Researcher: The target is a KOW domain-containing protein from Alicyclobacillaceae: MRIRSTPQPLHIGDSVTVYTTGSGPGNQGLTGIILRKSDKSLSIGLFPIGTPPIQSGQIIHGPIVAIATIFISHITTVIQRIS

The starting antibody Fv, numbered sequentially along each chain, is: VH: EVQLVQSGAEVKKPGASVKVSCKASGYTFTLHNMYWVRQAPGQGLEWIGEIAPESGATNFNEKFKSRATLTVDTSTSTAYLELSSLRSEDTAVYYCARGKYAGYWGQGTLVTVSS VL: DIQMTQSPSSLSASVGDRVTITCKASQNVYLLLAWFQQKPGKAPKGLIYSASSLYSGVPSRFSGSGSGTDFTLTISSLQPEDFATYYCQQVLYPPFTFGQGTKVEIK

Predicted starting complex, target first:
């Protein structure tokens, strides 16, 4: 008998830390809130530099200080707060 | 199926405290934040605050921050709202709801504050 | 705090009518907007999340649209069971505020 959990999809409004390929800021993690998503991109309202990453367990809703549009093909890892 | 079952109605005097419980079932309790909302008779909905069950972290509407306490008991999958220094304007139905978009709601708990 | 203003505060309509309720946010909330239905004596029920996505089990006559500051809930063909009060809620910044509600009465 198997116990199976369904992965929770990403929703607009989820708080996330996103890691990307390359040497830009995304390889150290971009923490923020999903503002929009499409087939090819994810728009993140970024929280201030130094905001704890999502795995810290803190509840953080902002402020949003910048918007990053990230091509999904460049994402390596998404850590999300399930909400 | 997801269910949120709240404790029964309460009648309190001004200055007292009330503690409302919300027992969750049908999902993994620690994976979803619990929100608290109230509704005064004939009035709209007012967000009180939230709690993350895994960490115990909370966030409050500033209006309630000095008087409201949110806690959980993960062993019983139960969330609690305590509101102290009650006033007559705290008379309302208090709801728990699961998650940011509040897709699942408890049945509500009427708290009546009267002298 | 982000204020949410609904229009109209109340309306009366006949079964089969198209009903439109609007919700305005005092600042950009992107798509972080939900709609709820509440019948007298009952808890609110989720209708729409992320501005336009229907909750499971919600009839297809309900739809949501808009982004930023202006949002609309539409009931394409009003049914007797749709007599209720409808609320919008922004979920961008706490406190996650609700609109004041729109009461829909069936003639």
């Amino acid at each position: 008998m198997r116990i199976r959990s369904t992965p929770q999809p990403l929703h607009i409004g989820d708080s996330v830390t996103v890691y990307t390929t390359g040497s830009g800021p995304g390889n150290q993690g971009l923490t923020g809130i999903i503002l929009r998503k499409s087939d090819k991109s994810l728009s993140i309202g970024l929280f201030p530099i130094g905001t704890p990453p999502i795995q810290s367990g803190q509840i953080i809703h902002g402020p949003i200080v910048a918007i990053a549009t990230i091509f999904i093909s460049h994402i390596t890892t998404v850590i999300q707060r399930i909400s | 199926e997801v269910q949120l079952v709240q404790s029964g109605a309460e009648v309190k005097k001004p200055g007292a405290s009330v503690k409302v419980s919300c027992k969750a079932s049908g999902y993994t309790f620690t994976l979803h934040n619990m929100y608290w909302v109230r509704q005064a008779p004939g009035q709209g909905l007012e967000w009180i605050g939230e709690i993350a069950p895994e960490s115990g972290a909370t966030n409050f509407n500033e209006k309630f921050k000095s008087r409201a306490t949110l806690t959980v008991d993960t062993s019983t999958s139960t969330a609690y709202l305590e509101l102290s220094s009650l006033r007559s304007e705290d008379t309302a139905v208090y709801y728990c709801a699961r998650g940011k978009y509040a897709g699942y709601w408890g049945q509500g708990t009427l708290v009546t504050v009267s002298s | 705090d982000i204020q949410m203003t609904q229009s109209p505060s109340s309306l009366s309509a006949s079964v089969g009518d198209r009903v439109t309720i609007t919700c305005k946010a005092s600042q950009n909330v992107y798509l972080l907007l939900a709609w709820f239905q509440q019948k007298p004596g009952k808890a609110p029920k989720g209708l729409i999340y992320s501005a336009s996505s229907l909750y499971s089990g919600v009839p297809s006559r309900f739809s949501g649209s808009g982004s930023g500051t202006d949002f609309t809930l539409t009931i394409s063909s009003l049914q007797p069971e749709d007599f209720a009060t409808y609320y919008c809620q922004q979920v961008l910044y706490p406190p996650f505020t609700f609109g004041q509600g729109t009461k829909v009465e069936i003639k």

Modeller: All structures and binding effects here are predictions from computed models, not measurements.

Researcher: The first trial is heavy-chain E50→Y + Y101→F with light-chain L31→Y. What do the original residues touch?

Modeller: E50 lies against target I59 and hydrogen-bonds to target H61. Y101 hydrogen-bonds to the backbone of target I12, and L31 rests on that same isoleucine. The variant scores far below the starting design. It has no reliable pose, so lost hydrogen bonds or crowding are only guesses.

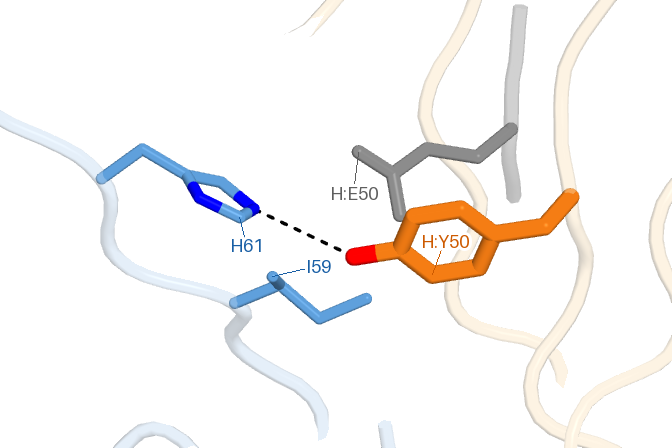
Heavy-chain E50→Y beside target I59 and H61, with old side chains gray, new ones orange and target residues blue. In every panel, a dashed line is a polar contact in that particular model; the discussion ignores those that don't recur across predictions.

Researcher: What about heavy-chain N33→D + E54→Y?

Modeller: N33 hydrogen-bonds to target R81, while E54 has no lasting contact. Computed binding is about unchanged, so the starting design remains the baseline. D33 forms a salt bridge with R81, and Y54 finds no partner. One substitution could be offsetting the other.

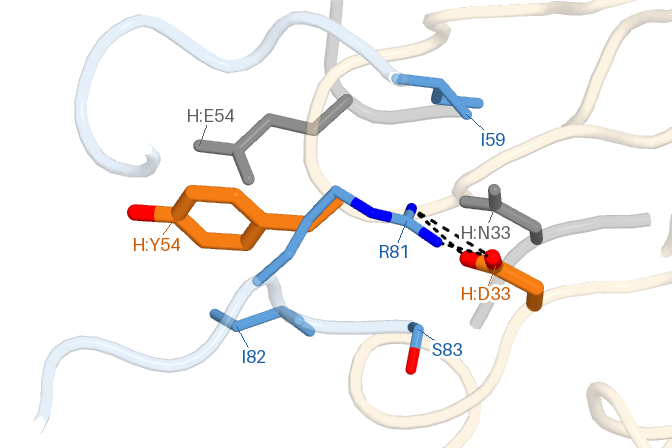
Heavy-chain N33→D + E54→Y with target I59, R81, I82 and S83.

Researcher: Light-chain Y30, in CDR-L1, packs against target L35. How does Y30→T fare?

Modeller: Computed binding goes down sharply, and the model cannot place the antibody with confidence. Threonine is probably too short to cover that hydrophobic strand residue as the ring does.

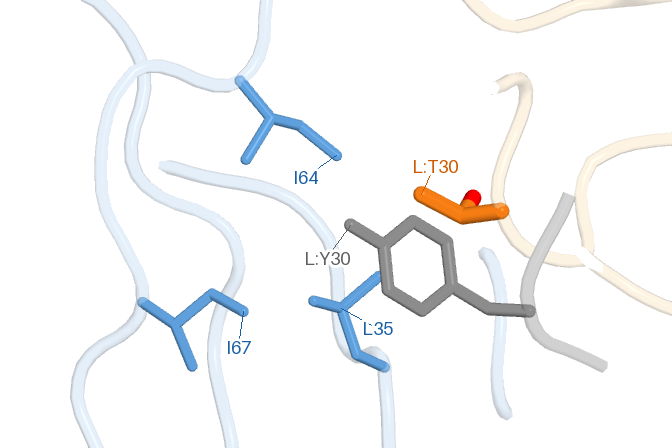
Light-chain Y30→T with target L35, I64 and I67.

Researcher: And heavy-chain E54→Y alone, where the glutamate has no regular partner?

Modeller: It scores far below the baseline, with no dependable pose to explain why. Since the same substitution is neutral alongside N33→D, the D33 salt bridge may be what compensates there.

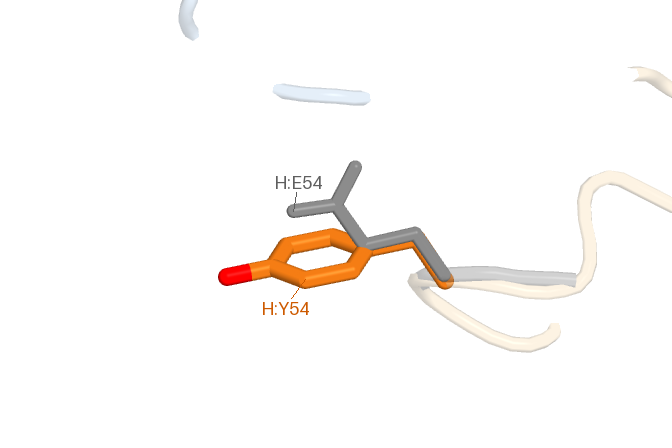
Heavy-chain E54→Y laid onto the baseline pose, with no target residue close enough to draw.

Researcher: Next is heavy-chain Y101→W in CDR-H3, where the tyrosine hydrogen-bonds to the target I12 backbone.

Modeller: Computed binding goes up, and this becomes the baseline. Tryptophan keeps the hydrogen bond and also packs against I12, so its broad ring with an NH donor seems to suit a site offering both backbone and a hydrophobic side chain. Light-chain L31, L32 and S50 gain contacts with target R36, L35 and I12 respectively, while heavy-chain L31 leaves target I82.

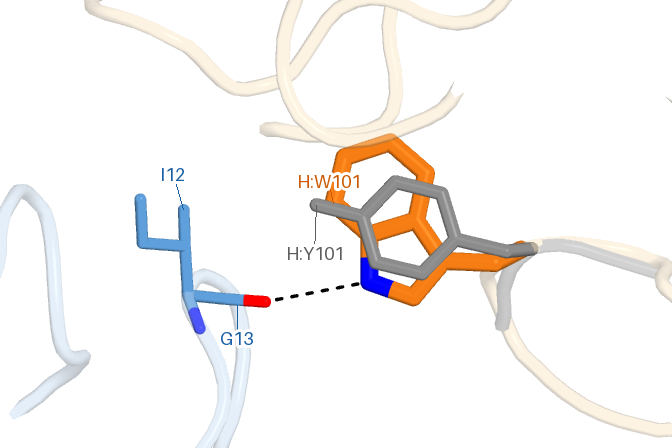
Heavy-chain Y101→W with target I12 and G13.

Researcher: What happens with heavy-chain H32→K + K100→R + W101→I?

Modeller: H32 only grazes target I82, K100 packs against target G13 and bonds to its backbone, and W101 holds target I12. The combination scores below the baseline. K32 gains packing and a hydrogen bond at target S83, and R100 keeps G13 while adding a bond to target H61. However, I101 loses I12, and light-chain L32 loses target L35. Removing the tryptophan plausibly outweighs the new bonds, though this trial doesn't isolate it.

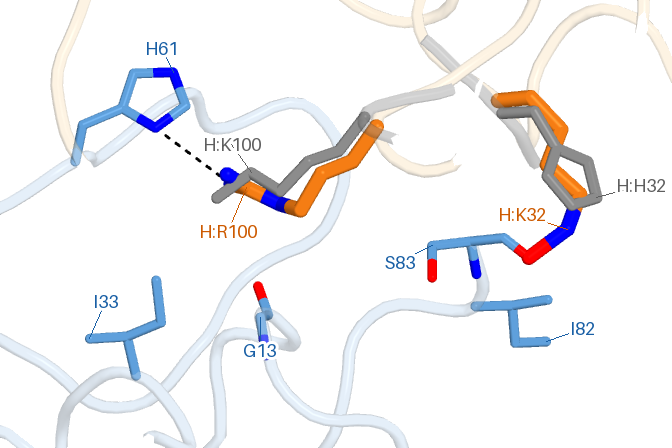
Heavy-chain K100→R + H32→K with target G13, I33, H61, I82 and S83.

Researcher: Now take heavy-chain N33→D + E54→Y with light-chain S53→D.

Modeller: In this baseline, N33 hydrogen-bonds to target R81 and E54 to target S56, while S53 has no steady contact. The trio scores above the baseline and is carried forward. D33 makes the R81 salt bridge and packs against target S83. Heavy-chain L31 regains target I82, and heavy-chain E50 adds packing on target H61. Neither Y54 nor D53 holds the target. The charge pair is an appealing explanation, but the two heavy-chain substitutions were neutral earlier, so W101 or D53 may matter too.

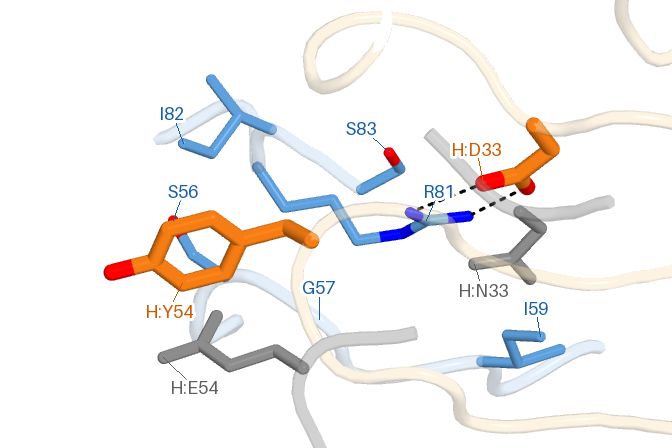
Heavy-chain N33→D + E54→Y with target S56, G57, I59, R81, I82 and S83.

Researcher: Light-chain S52, in CDR-L2, makes no consistent contact. What does S52→D do?

Modeller: Computed binding holds level, and the baseline stays. The aspartate also misses the target, so its charge apparently has nothing to pair with.

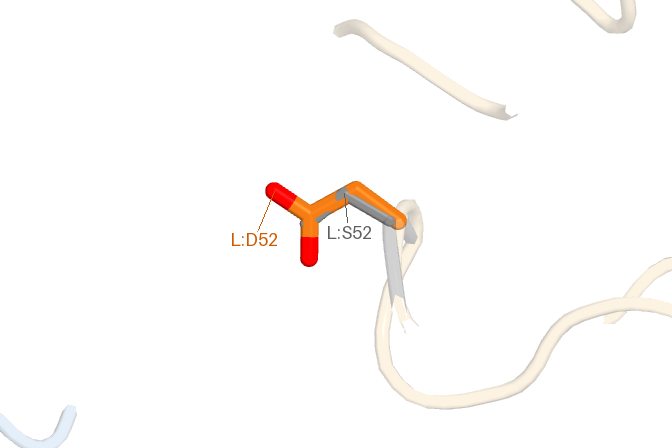
Light-chain S52→D, with no target residue close enough to draw.

Researcher: Heavy-chain Y54 has no settled partner in CDR-H2. What about Y54→W?

Modeller: That scores below the baseline. Tryptophan does reach target G57, so the contacts don't explain the decline; an extra contact need not mean a better fit.

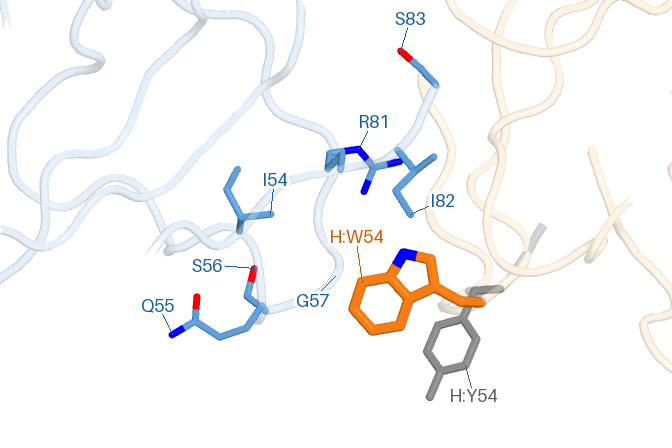
Heavy-chain Y54→W with target I54, Q55, S56, G57, R81, I82 and S83.

Researcher: How about heavy-chain H32→W + D33→T with light-chain L31→Y?

Modeller: H32 brushes target Q8 and S83, D33 pairs with target R81 and touches S83, and L31 packs against target I12 and R36. Computed binding goes down steeply. W32 rests on S83, but T33 has only a hydrogen bond to R81, and Y31 keeps R36 without I12. Packing on target H61 and G13 also thins, despite new light-chain contacts with target G62 and I64. Giving up both the salt bridge and an I12 contact may be the cost.

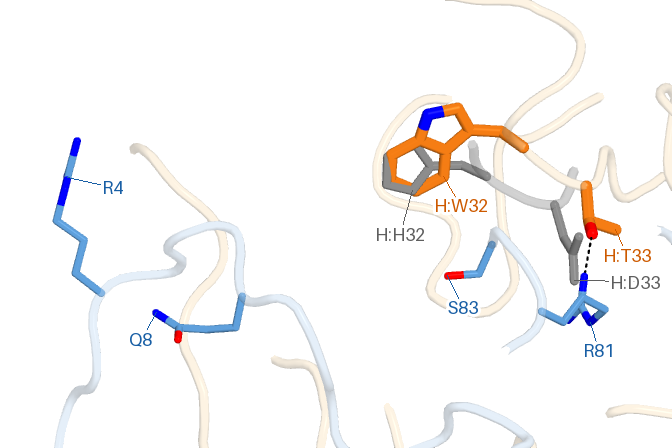
Heavy-chain D33→T + H32→W with target R4, Q8, R81 and S83.

Researcher: Consider heavy-chain L31→D with light-chain Y55→H. L31 sits against target I82, and Y55 has no stable contact.

Modeller: This pair scores above the baseline and replaces it. D31 hydrogen-bonds through its own backbone to target R4, while H55 stays off the target. Heavy-chain Y54 and S55 now hydrogen-bond to target S83, as S55 leaves target G57 and heavy-chain E50 loses its H61 packing. The gain may come from the heavy-chain loops settling around the target's chain ends. D31 shows no salt bridge, and neither substitution is tested alone.

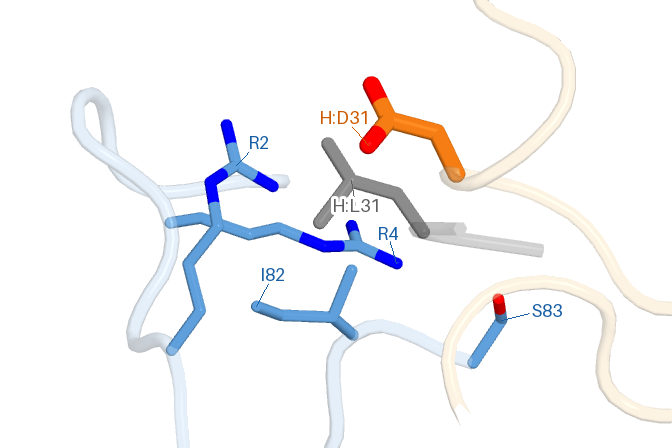
Heavy-chain L31→D with target R2, R4, I82 and S83.

Researcher: What comes of heavy-chain Y35→L + Y54→F?

Modeller: Y35 just skims target H61. Y54 now packs against target R2, I82 and S83, and its backbone bonds to S83. Computed binding is essentially the same, so the baseline stands. L35 makes no contact, and F54 keeps everything except R2, although heavy-chain S55 loses its S83 bonds. This suggests the ring at 54 matters more than its hydroxyl.

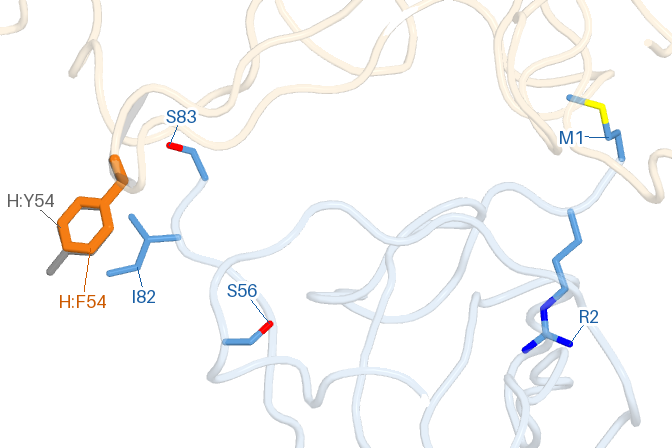
Heavy-chain Y54→F with target M1, R2, S56, I82 and S83.

Researcher: And heavy-chain Y35→I + E50→P? Y35 is at the edge of target H61, while E50 bonds to it and packs against target I59.

Modeller: The result scores far below the baseline. Neither new residue engages the target, and the heavy chain loses contacts with target I82 and S83, despite gains elsewhere on target G57, I33 and I64. Since leucine at 35 was tolerated, I suspect the proline, which cannot make the glutamate's hydrogen bond and may distort the strand entering CDR-H2.

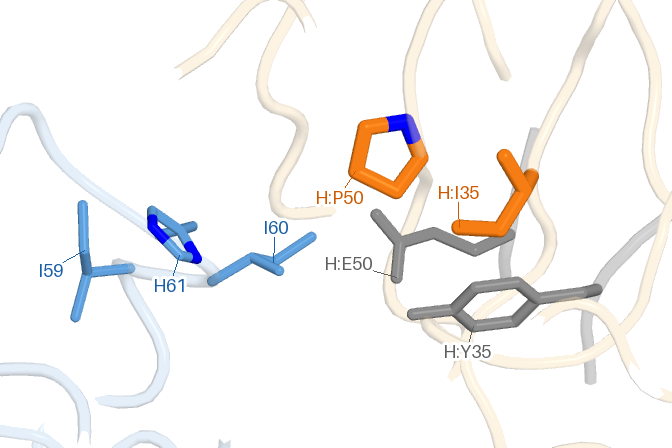
Heavy-chain E50→P + Y35→I with target I59, I60 and H61.

Researcher: Light-chain L32 nestles against target I12, G13 and L35. What does L32→F give?

Modeller: A large drop in computed binding. Phenylalanine keeps those contacts and adds target I33, but heavy-chain W101 and light-chain S50 both lose their packing on I12, and heavy-chain S55 loses a bond to target S83. The bigger ring probably pushes the target away from neighbouring binder residues.

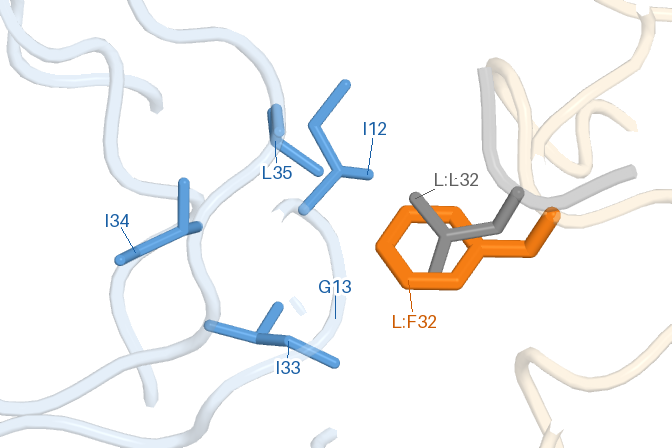
Light-chain L32→F with target I12, G13, I33, I34 and L35.

Researcher: What about heavy-chain S55→G with light-chain L92→F + F96→L?

Modeller: S55 hydrogen-bonds to the target S83 backbone, L92 lightly touches target I33, H61 and I64, and F96 packs against H61. Together the substitutions score far below the baseline. F92 settles on I64 and light-chain L32 reaches I33, but G55 and L96 lose contact, and other heavy-chain contacts with target I82 and S83 disappear. Weakening two separate patches is the likely cause.

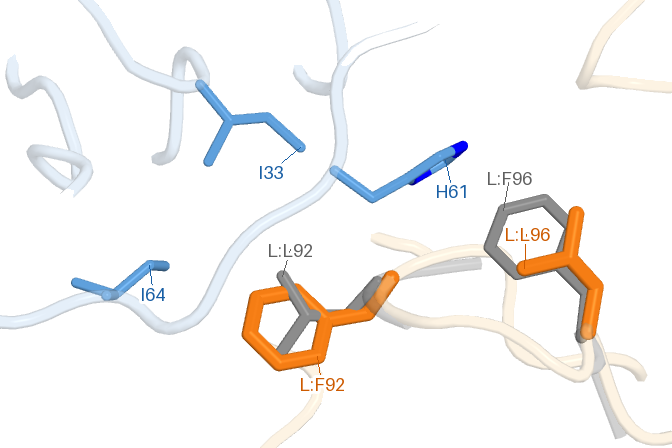
Light-chain L92→F + F96→L with target I33, H61 and I64.

Researcher: How does heavy-chain D31→V with light-chain Y93→V compare?

Modeller: D31 has its backbone bond to target R4. Y93, in CDR-L3, spans target H61, P63 and I64 and bonds to the I64 backbone. Computed binding goes down. V31 packs against target I82, as leucine did, while heavy-chain Y54 loses I82 and heavy-chain S55 loses target S83. V93 touches nothing steadily, presumably because it lacks tyrosine's reach. Either substitution could be responsible.

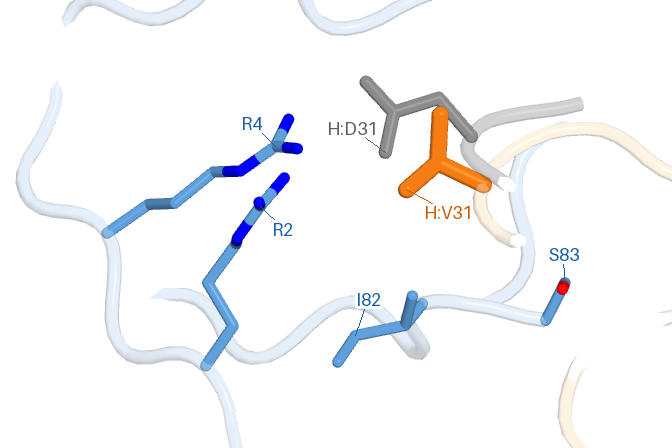
Heavy-chain D31→V with target R2, R4, I82 and S83.

Researcher: Then there is heavy-chain H32→Y + Y54→D + G103→E. H32 grazes target S83, Y54 covers target R2, I82 and S83, and G103 has no target partner.

Modeller: It scores below the baseline. Y32 packs against I82, D54 touches target M1 and forms a salt bridge with R2, and E103 makes no contact. Heavy-chain K100 gains S83, but heavy-chain T30, A52 and S55 lose contacts there. The new charge pair may not repay the disturbance around S83, though the three effects can't be separated.

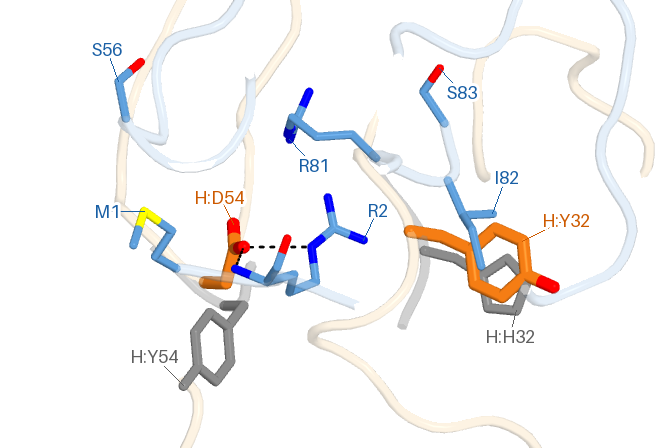
Heavy-chain Y54→D + H32→Y with target M1, R2, S56, R81, I82 and S83.

Researcher: Which design comes out best overall?

Modeller: The one carrying heavy-chain L31→D + N33→D + E54→Y + Y101→W and light-chain S53→D + Y55→H. It scores far above the start, with a confidently predicted interface: VH: EVQLVQSGAEVKKPGASVKVSCKASGYTFTDHDMYWVRQAPGQGLEWIGEIAPYSGATNFNEKFKSRATLTVDTSTSTAYLELSSLRSEDTAVYYCARGKWAGYWGQGTLVTVSS VL: DIQMTQSPSSLSASVGDRVTITCKASQNVYLLLAWFQQKPGKAPKGLIYSASDLHSGVPSRFSGSGSGTDFTLTISSLQPEDFATYYCQQVLYPPFTFGQGTKVEIK

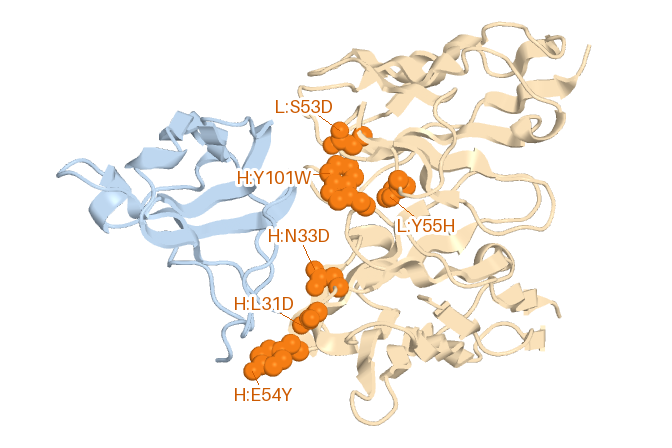
The final complex, with the target pale blue, the binder pale orange and side chains that differ from the start as orange spheres.

Researcher: So what does this target want from a binder?

Modeller: The predictions favor closely fitted hydrophobic cover over target I12, G13 and L35: tryptophan at heavy-chain 101, tyrosine at light-chain 30, and leucines at light-chain 31 and 32. Substitutions made singly support 101, 30 and 32, whereas most other preferences rest on combinations.

Around target I59 to I64, they favor a hydrogen-bonding glutamate at heavy-chain 50 and aromatic rings at light-chain 93 and 96. At the target's chain ends, they favor aspartate at heavy-chain 33 for R81, aspartate at heavy-chain 31 near R4, and serine at heavy-chain 55 for S83. Tyrosine or phenylalanine suits heavy-chain 54 once those neighbours are in place, although tyrosine alone scores far below the start.

They argue against extra bulk at light-chain 32, tryptophan at heavy-chain 54, proline at heavy-chain 50, and shrinking the rings that contact the target. Above all, avoid buying one new contact at the expense of those already holding I12, H61 and S83.